# Shaping a minibinder for cyclic pyranopterin monophosphate synthase

Our target was cyclic pyranopterin monophosphate synthase: MSKLTHVNHQGEANMVDVSSKDSTTRSAKAMAKILMKSATLQKIKDNDFKKGDVLSVARIAGIMAAKQTHHLIPMCHSLNLSKVSVDFEFIENGVQITTFAKLNAQTGVEMEALTAASIAALTIYDMCKAVDRFMQITDVQLLEKQGGKSGQWSNDTQHSRQTSKDHD

We began with this minibinder: MKKNKGMFRALLTAVRALRKGELTVDDVIDVVEFLMSHYDDKEDLEQLLEMAEEYKESGDDEKIEEIFEFVRERIKEAQ

Folding the sequences together gives this model.
Amino acid sequence: MSKLTHVNHQGEANMVDVSSKDSTTRSAKAMAKILMKSATLQKIKDNDFKKGDVLSVARIAGIMAAKQTHHLIPMCHSLNLSKVSVDFEFIENGVQITTFAKLNAQTGVEMEALTAASIAALTIYDMCKAVDRFMQITDVQLLEKQGGKSGQWSNDTQHSRQTSKDHD
Amino acid sequence: MKKNKGMFRALLTAVRALRKGELTVDDVIDVVEFLMSHYDDKEDLEQLLEMAEEYKESGDDEKIEEIFEFVRERIKEAQ
């Protein structure tokens, strides 16, 4: 008769460690850039487009896209995202888009963040194409992911420094 | 008021998505708050935040229609 830990003669400790398979916090951050003529960028800054505020509509589109990623990327599963943000920074020759997605789940959200950034960029393109026909979407990439078995991944795991985010 | 036309068209986009269930009211609040950082005339945006919070508290879907009509009227006035 083996004695397990904290019990007296009437019982045995349960050695089964039932780790929770519950959702963990998963997050991802992604970016895209859309490059354009300086005149086009100034029109965005001046809110000078008839279809509406360019960045606000792109923010809406990115949020919707993140929530609909499973309709577009066949190997992605439906997820109930708890947080999506789409942020913008003016850069010398365009707009940098940074997206963040978060949920409690057993799967990552990097595709949701990437899709949000891509569709926000396409939305800027669509709204501005009447005045700038050859805008370029570039630098669609994952910046950071967190949670799950993969742990934390970051494009800024090198020594921290001020990035383009600081010259906003 | 002419400078606010783009603001109200973006709001209309968000509220239409809310009516379709494609966005939540928290997403709409996020959009309103984003717009508040870009526009000087915040009175309409503050009113929309109040209406959105009332919807959150009540769960009354008729509040969505009130929000929609508020935005539509502002677009008409900007014409």

Every structure and binding effect here was computed, and would need confirming by experiment.

## The binder's N-terminal end and first two helices

We opened with K2T, which in the model appeared to leave the binder worse at binding the target. Position 2 sat in the binder's N-terminal loop, where neither lysine nor threonine kept a lasting contact with the target, so the contacts offered no explanation. The starting sequence remained our working design.

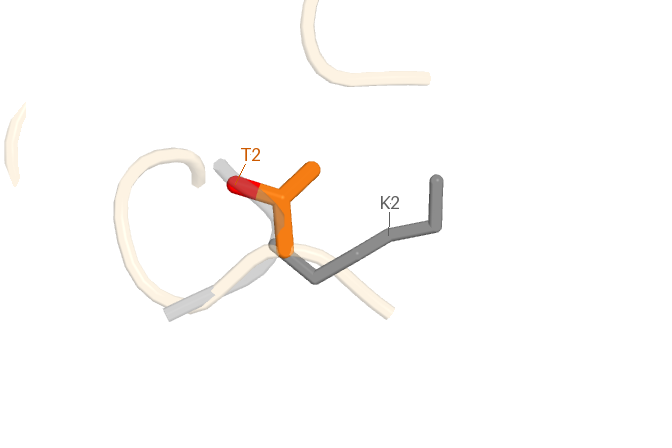
K2T, with the old side chain in gray and the new one in orange; target residues, blue in close-ups, were too distant to draw. Only one of the repeated predictions is pictured each time, with dashes for its possible hydrogen bonds; the description keeps to bonds found in a majority of the models.

The next round, G6S/D30S, was predicted to be strongly unfavorable for binding. In helix 1, serine kept glycine's backbone hydrogen bond to target D53, added one to the backbone of F49 and rested against G52. In helix 2, however, binder D30 gave up its salt bridge to target R59, and its replacement only grazed I63. Losing that charge pair may have outweighed the gains, though the substitutions were not tested separately. We kept neither.

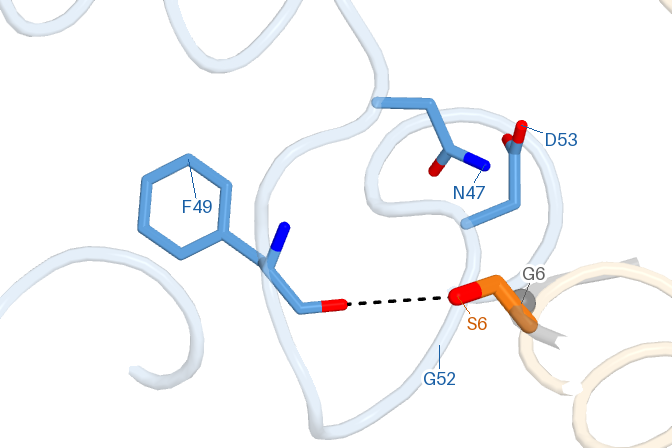
G6S beside target N47, F49, G52 and D53.

## The patch around target D53

Then came H38R, which the model suggested likely favored complex formation. The histidine, at the end of helix 2, had made no regular contact. Arginine lay against target D53 and L55 and formed a salt bridge with D53. Its long reach and positive charge plausibly suited that acidic site, even though binder G6 lost its backbone bond to D53 and binder L35 eased away from target S56. R38 entered the working design.

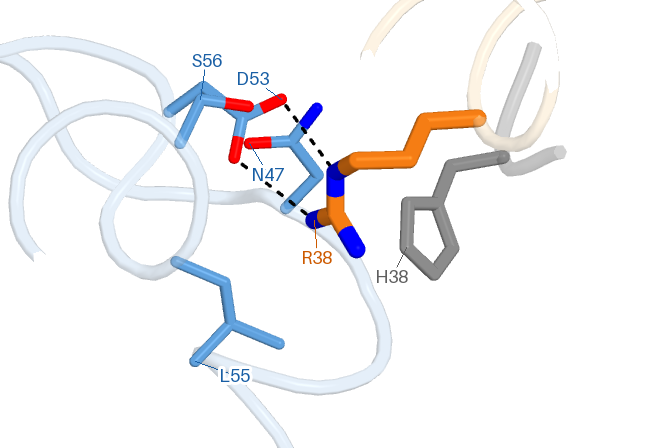
H38R with target N47, D53, L55 and S56.

When the binder took on L35H, its engagement with the target was predicted to be impaired. This helix 2 leucine had only brushed target D53 and S56, whereas histidine pressed against S56 and hydrogen-bonded to it. So why the setback? Perhaps the new bond did not repay the cost of tucking a polar ring where a hydrophobic side chain had been. Leucine stayed.

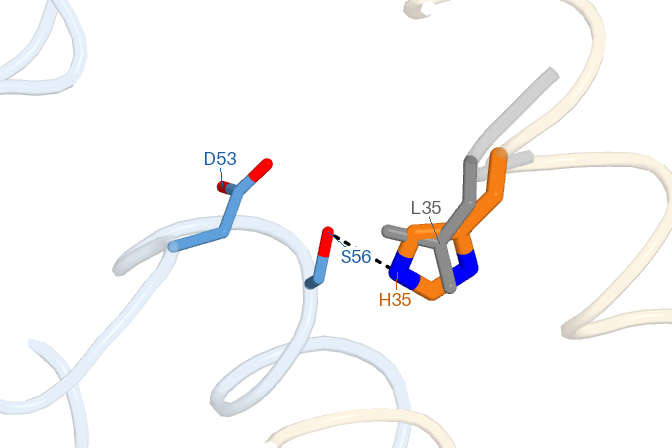
L35H next to target D53 and S56.

K5L/A14L/Y39F left predicted binding about unchanged. In helix 1, L5 skimmed target K50, where lysine had had no regular partner, and L14 rested on target I60 as alanine had. In the loop after helix 2, phenylalanine stayed against target N47 and D53 but lacked tyrosine's hydrogen bonds to them. Meanwhile, binder G6 and L35 recovered their earlier contacts, and binder R9 met target K51. Gains and losses may have canceled, and we carried none of the three forward.

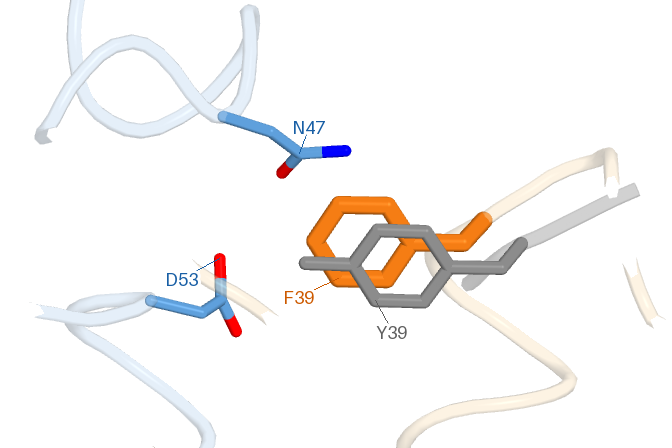
Y39F alongside target N47 and D53.

Given A14L alone, the variant was expected to roughly equal the working design in binding. Both side chains leaned on target I60 from helix 1. Apparently there was room for a larger hydrophobic group, but the extra bulk found no new partner. We retained alanine.

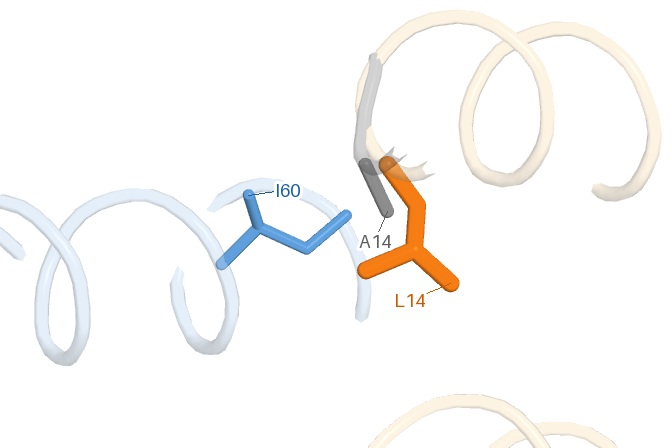
A14L facing target I60.

In the model, T13L/Y39F appeared to leave the binder no better or worse at binding. Leucine took over threonine's contact with target I60, and phenylalanine again touched N47 and D53 without hydrogen bonding. Binder G6 regained its backbone bond to target D53, and binder R38 gained a hydrogen bond to target N47, possibly in compensation. The tyrosine hydroxyl thus looked dispensable in this setting. The working design stood.

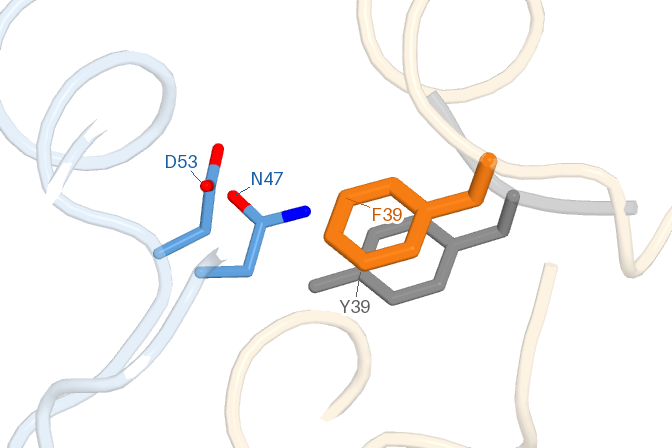
Y39F near target N47 and D53.

## The target helix from L55 to M64

F34Y was computed to be strongly unfavorable for binding. From helix 2, the phenylalanine had nestled among target L55, S56, R59 and F88. Tyrosine lost the F88 contact, and the disturbance spread: binder D30 lost its salt bridge to target R59, and binder R38 came off target L55. All this followed from one added hydroxyl, which suggested that the site had little tolerance for extra length or a polar tip. We kept phenylalanine.

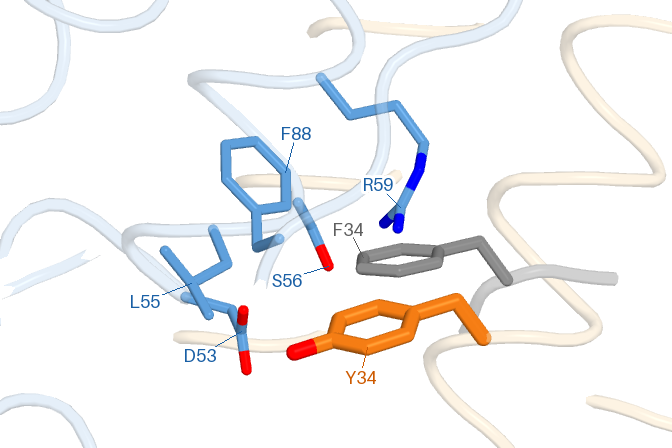
F34Y among target D53, L55, S56, R59 and F88.

By prediction, G6S/A10E/D30L likely disfavored complex formation by a wide margin. The binder could not be placed reliably, so we had only the old contacts to reason from. Binder G6 had sat lightly by target G52 and D53, and binder A10 by S56, V57 and I60. Glutamate might have put a negative charge beside hydrophobic side chains and the acidic D53, while leucine at binder position 30 could not form the salt bridge to target R59. Any of the three could have contributed, and all were dropped.

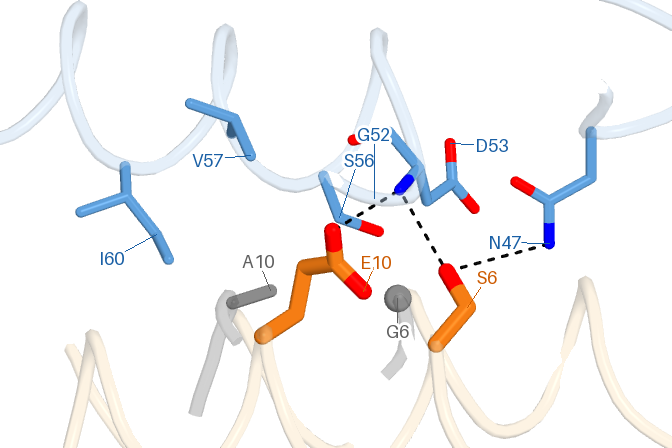
A10E and G6S with target N47, G52, D53, S56, V57 and I60.

When the binder took on A10T/F34L/R38K, its modeled engagement was severely impaired. Again, no trustworthy arrangement of the complex emerged. Threonine brought a branched polar group into helix 1, leucine replaced the ring that had met target L55 and F88, and lysine kept the charge that had paired with target D53 but lacked arginine's broad hydrogen-bonding tip. We could not tell which mattered, and the working design did not change.

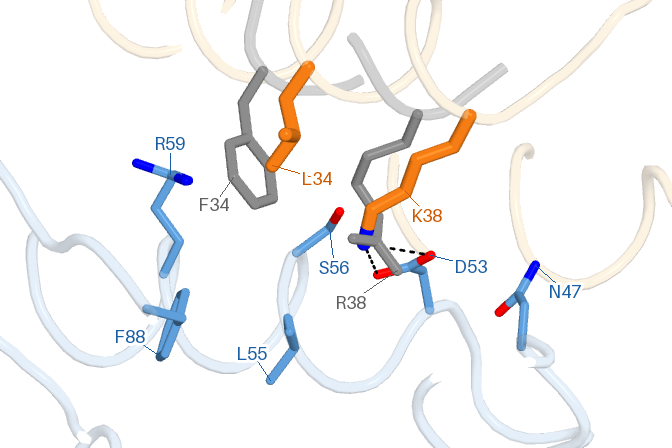
R38K and F34L with target N47, D53, L55, S56, R59 and F88.

T13L/A17K weakened predicted binding. Along helix 1, L13 reached target V57 as well as I60, and K17 lay on target M64 as alanine had. Binder R38 gained a hydrogen bond to target N47, but binder L23, in the loop between the first two helices, lost its contact with target I63. Since T13L had been tolerated alongside Y39F, the likelier cause was a long, charged lysine beside a hydrophobic patch. Neither substitution was kept.

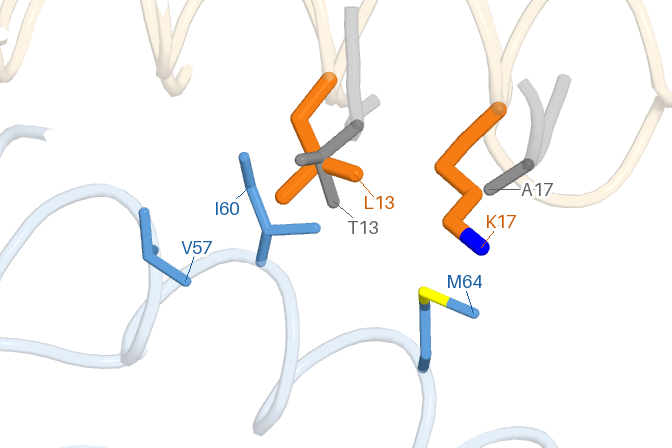
T13L and A17K opposite target V57, I60 and M64.

## The target's G52 loop and F88 site

Given K2T/G6A/Q47K, the variant was expected to surpass the working design in binding. Glycine had scarcely reached target G52 and D53, whereas alanine settled against both, and binder R38 gained a hydrogen bond to target S56. Binder position 2 and position 47, in helix 3, had no lasting target contact before or after. Alanine's methyl group may have filled a small gap and steadied helix 1, although it was never tested alone. All three joined the working design, including K2T, which had fared worse by itself.

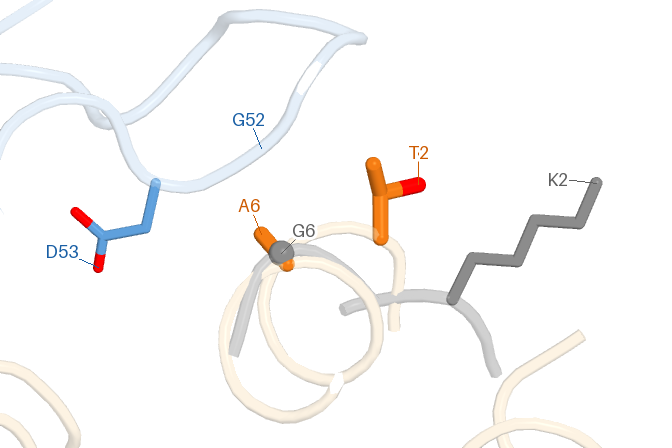
G6A and K2T, shown with target G52 and D53.

In the model, A10I/F34L appeared to leave the binder better at binding. Where alanine had made only glancing contact, isoleucine fitted against target G52, D53 and V57. Leucine retained phenylalanine's partners, target L55, S56, R59 and F88, so that site apparently did not require an aromatic ring.

The neighbors adjusted too. Binder V31 and L35 gained contacts with target R59 and S56, respectively, and binder D30 traded its R59 salt bridge for a backbone hydrogen bond. Binder A6 drew back from target G52, and binder R38 from target L55. More bulk on one helix and less on the other may have let the pair seat better. We carried both substitutions forward.

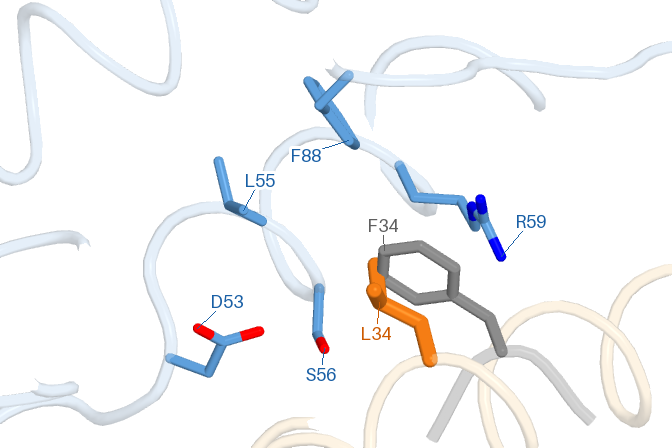
F34L amid target D53, L55, S56, R59 and F88.

## The binder's loops and helix 1

A14L/E22Y was predicted to be strongly unfavorable for binding. L14 simply kept the contact with target I60. In the loop after helix 1, glutamate had hovered at the edge of target M64 and K67, whereas tyrosine lay against M64 and Q68. Because A14L had been neutral in an earlier background, suspicion fell on E22Y. Perhaps a negative charge near target K67 was worth more than a ring's added contact. We set both aside.

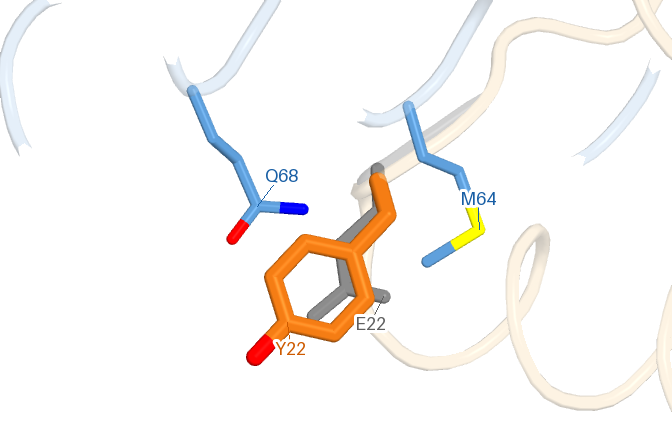
E22Y by target M64 and Q68.

E22Y/L34F/Y39F likely disfavored complex formation, and the predicted drop was large. Binder Y22 met target Q68, F34 kept leucine's partners, and F39 held on to target D53 but lost tyrosine's N47 contact and its hydrogen bond to the D53 backbone. Binder A14 slipped off target I60. Binder D30 regained its salt bridge to target R59 while losing both its backbone bond there and a salt bridge to target K83. E22Y was again a suspect, though not an isolated one. The working design stayed as it was.

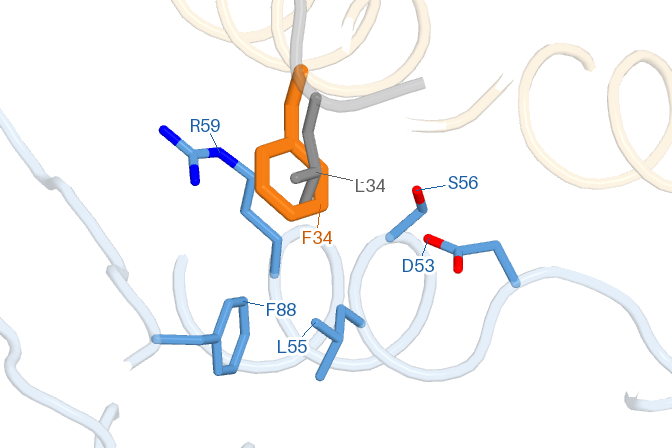
L34F surrounded by target D53, L55, S56, R59 and F88.

When the binder took on K5L/I10S, its engagement was expected to be roughly preserved. Binder position 5 had no regular target partner either way. Serine exchanged isoleucine's packing for a hydrogen bond to the backbone of target D53, while binder Y39 lost its own bond to that backbone. Binder A6 and L35 gained contacts with target G52 and D53, respectively, and binder R9 bonded to the backbone of target K50. A small polar residue, helped by its neighbors, seemed able to stand in for isoleucine. We adopted neither substitution.

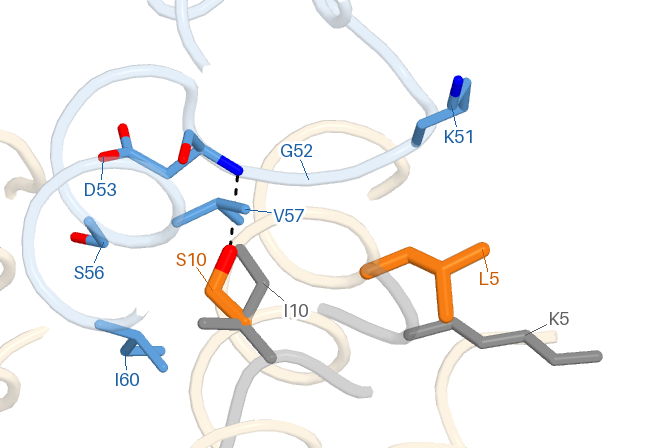
I10S and K5L with target K51, G52, D53, S56, V57 and I60.

## The interface as a whole

The best design overall came from the A10I/F34L round. It carried K2T/G6A/A10I/F34L/H38R/Q47K, had a confidently modeled interface, and was predicted to bind far better than the starting design.

Its sequence was: MTKNKAMFRILLTAVRALRKGELTVDDVIDVVELLMSRYDDKEDLEKLLEMAEEYKESGDDEKIEEIFEFVRERIKEAQ

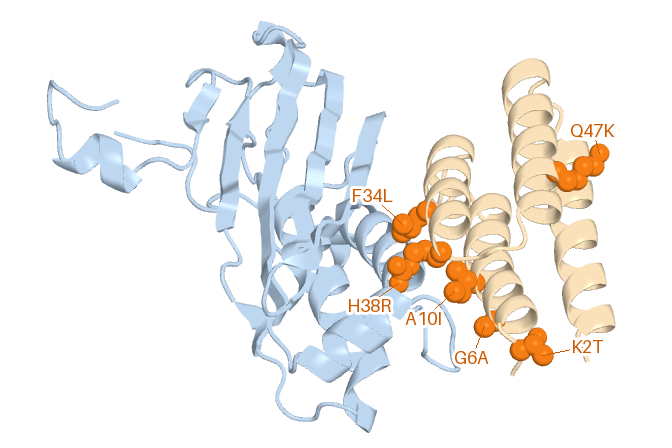
The final complex, with the target in pale blue, the binder in pale orange and the side chains that differed from the start as orange spheres.

So what did this target want? The predictions favored a largely hydrophobic binder face, with T13, A14 and V31 on target I60, L23 on target I63 and M64, and L35 on target S56. Binder position 34 called for a nonpolar side chain reaching target L55 and F88, with leucine serving well alongside I10. Near target G52 and D53, the best design used alanine at 6 and isoleucine at 10, although serine at 10 did about as well together with K5L.

Around that face, the predictions favored complementary charges: binder R38 against target D53, the one gain traced to a single substitution, and binder D27 and D30 against target K67 and K83. An aromatic residue at binder position 39 covered target N47 and D53.

They argued against tyrosine at binder position 34 and histidine at 35. Less certainly, since these came in combinations, they also argued against serine at 6, glutamate at 10, lysine at 17, tyrosine at 22 and removing the acid at 30.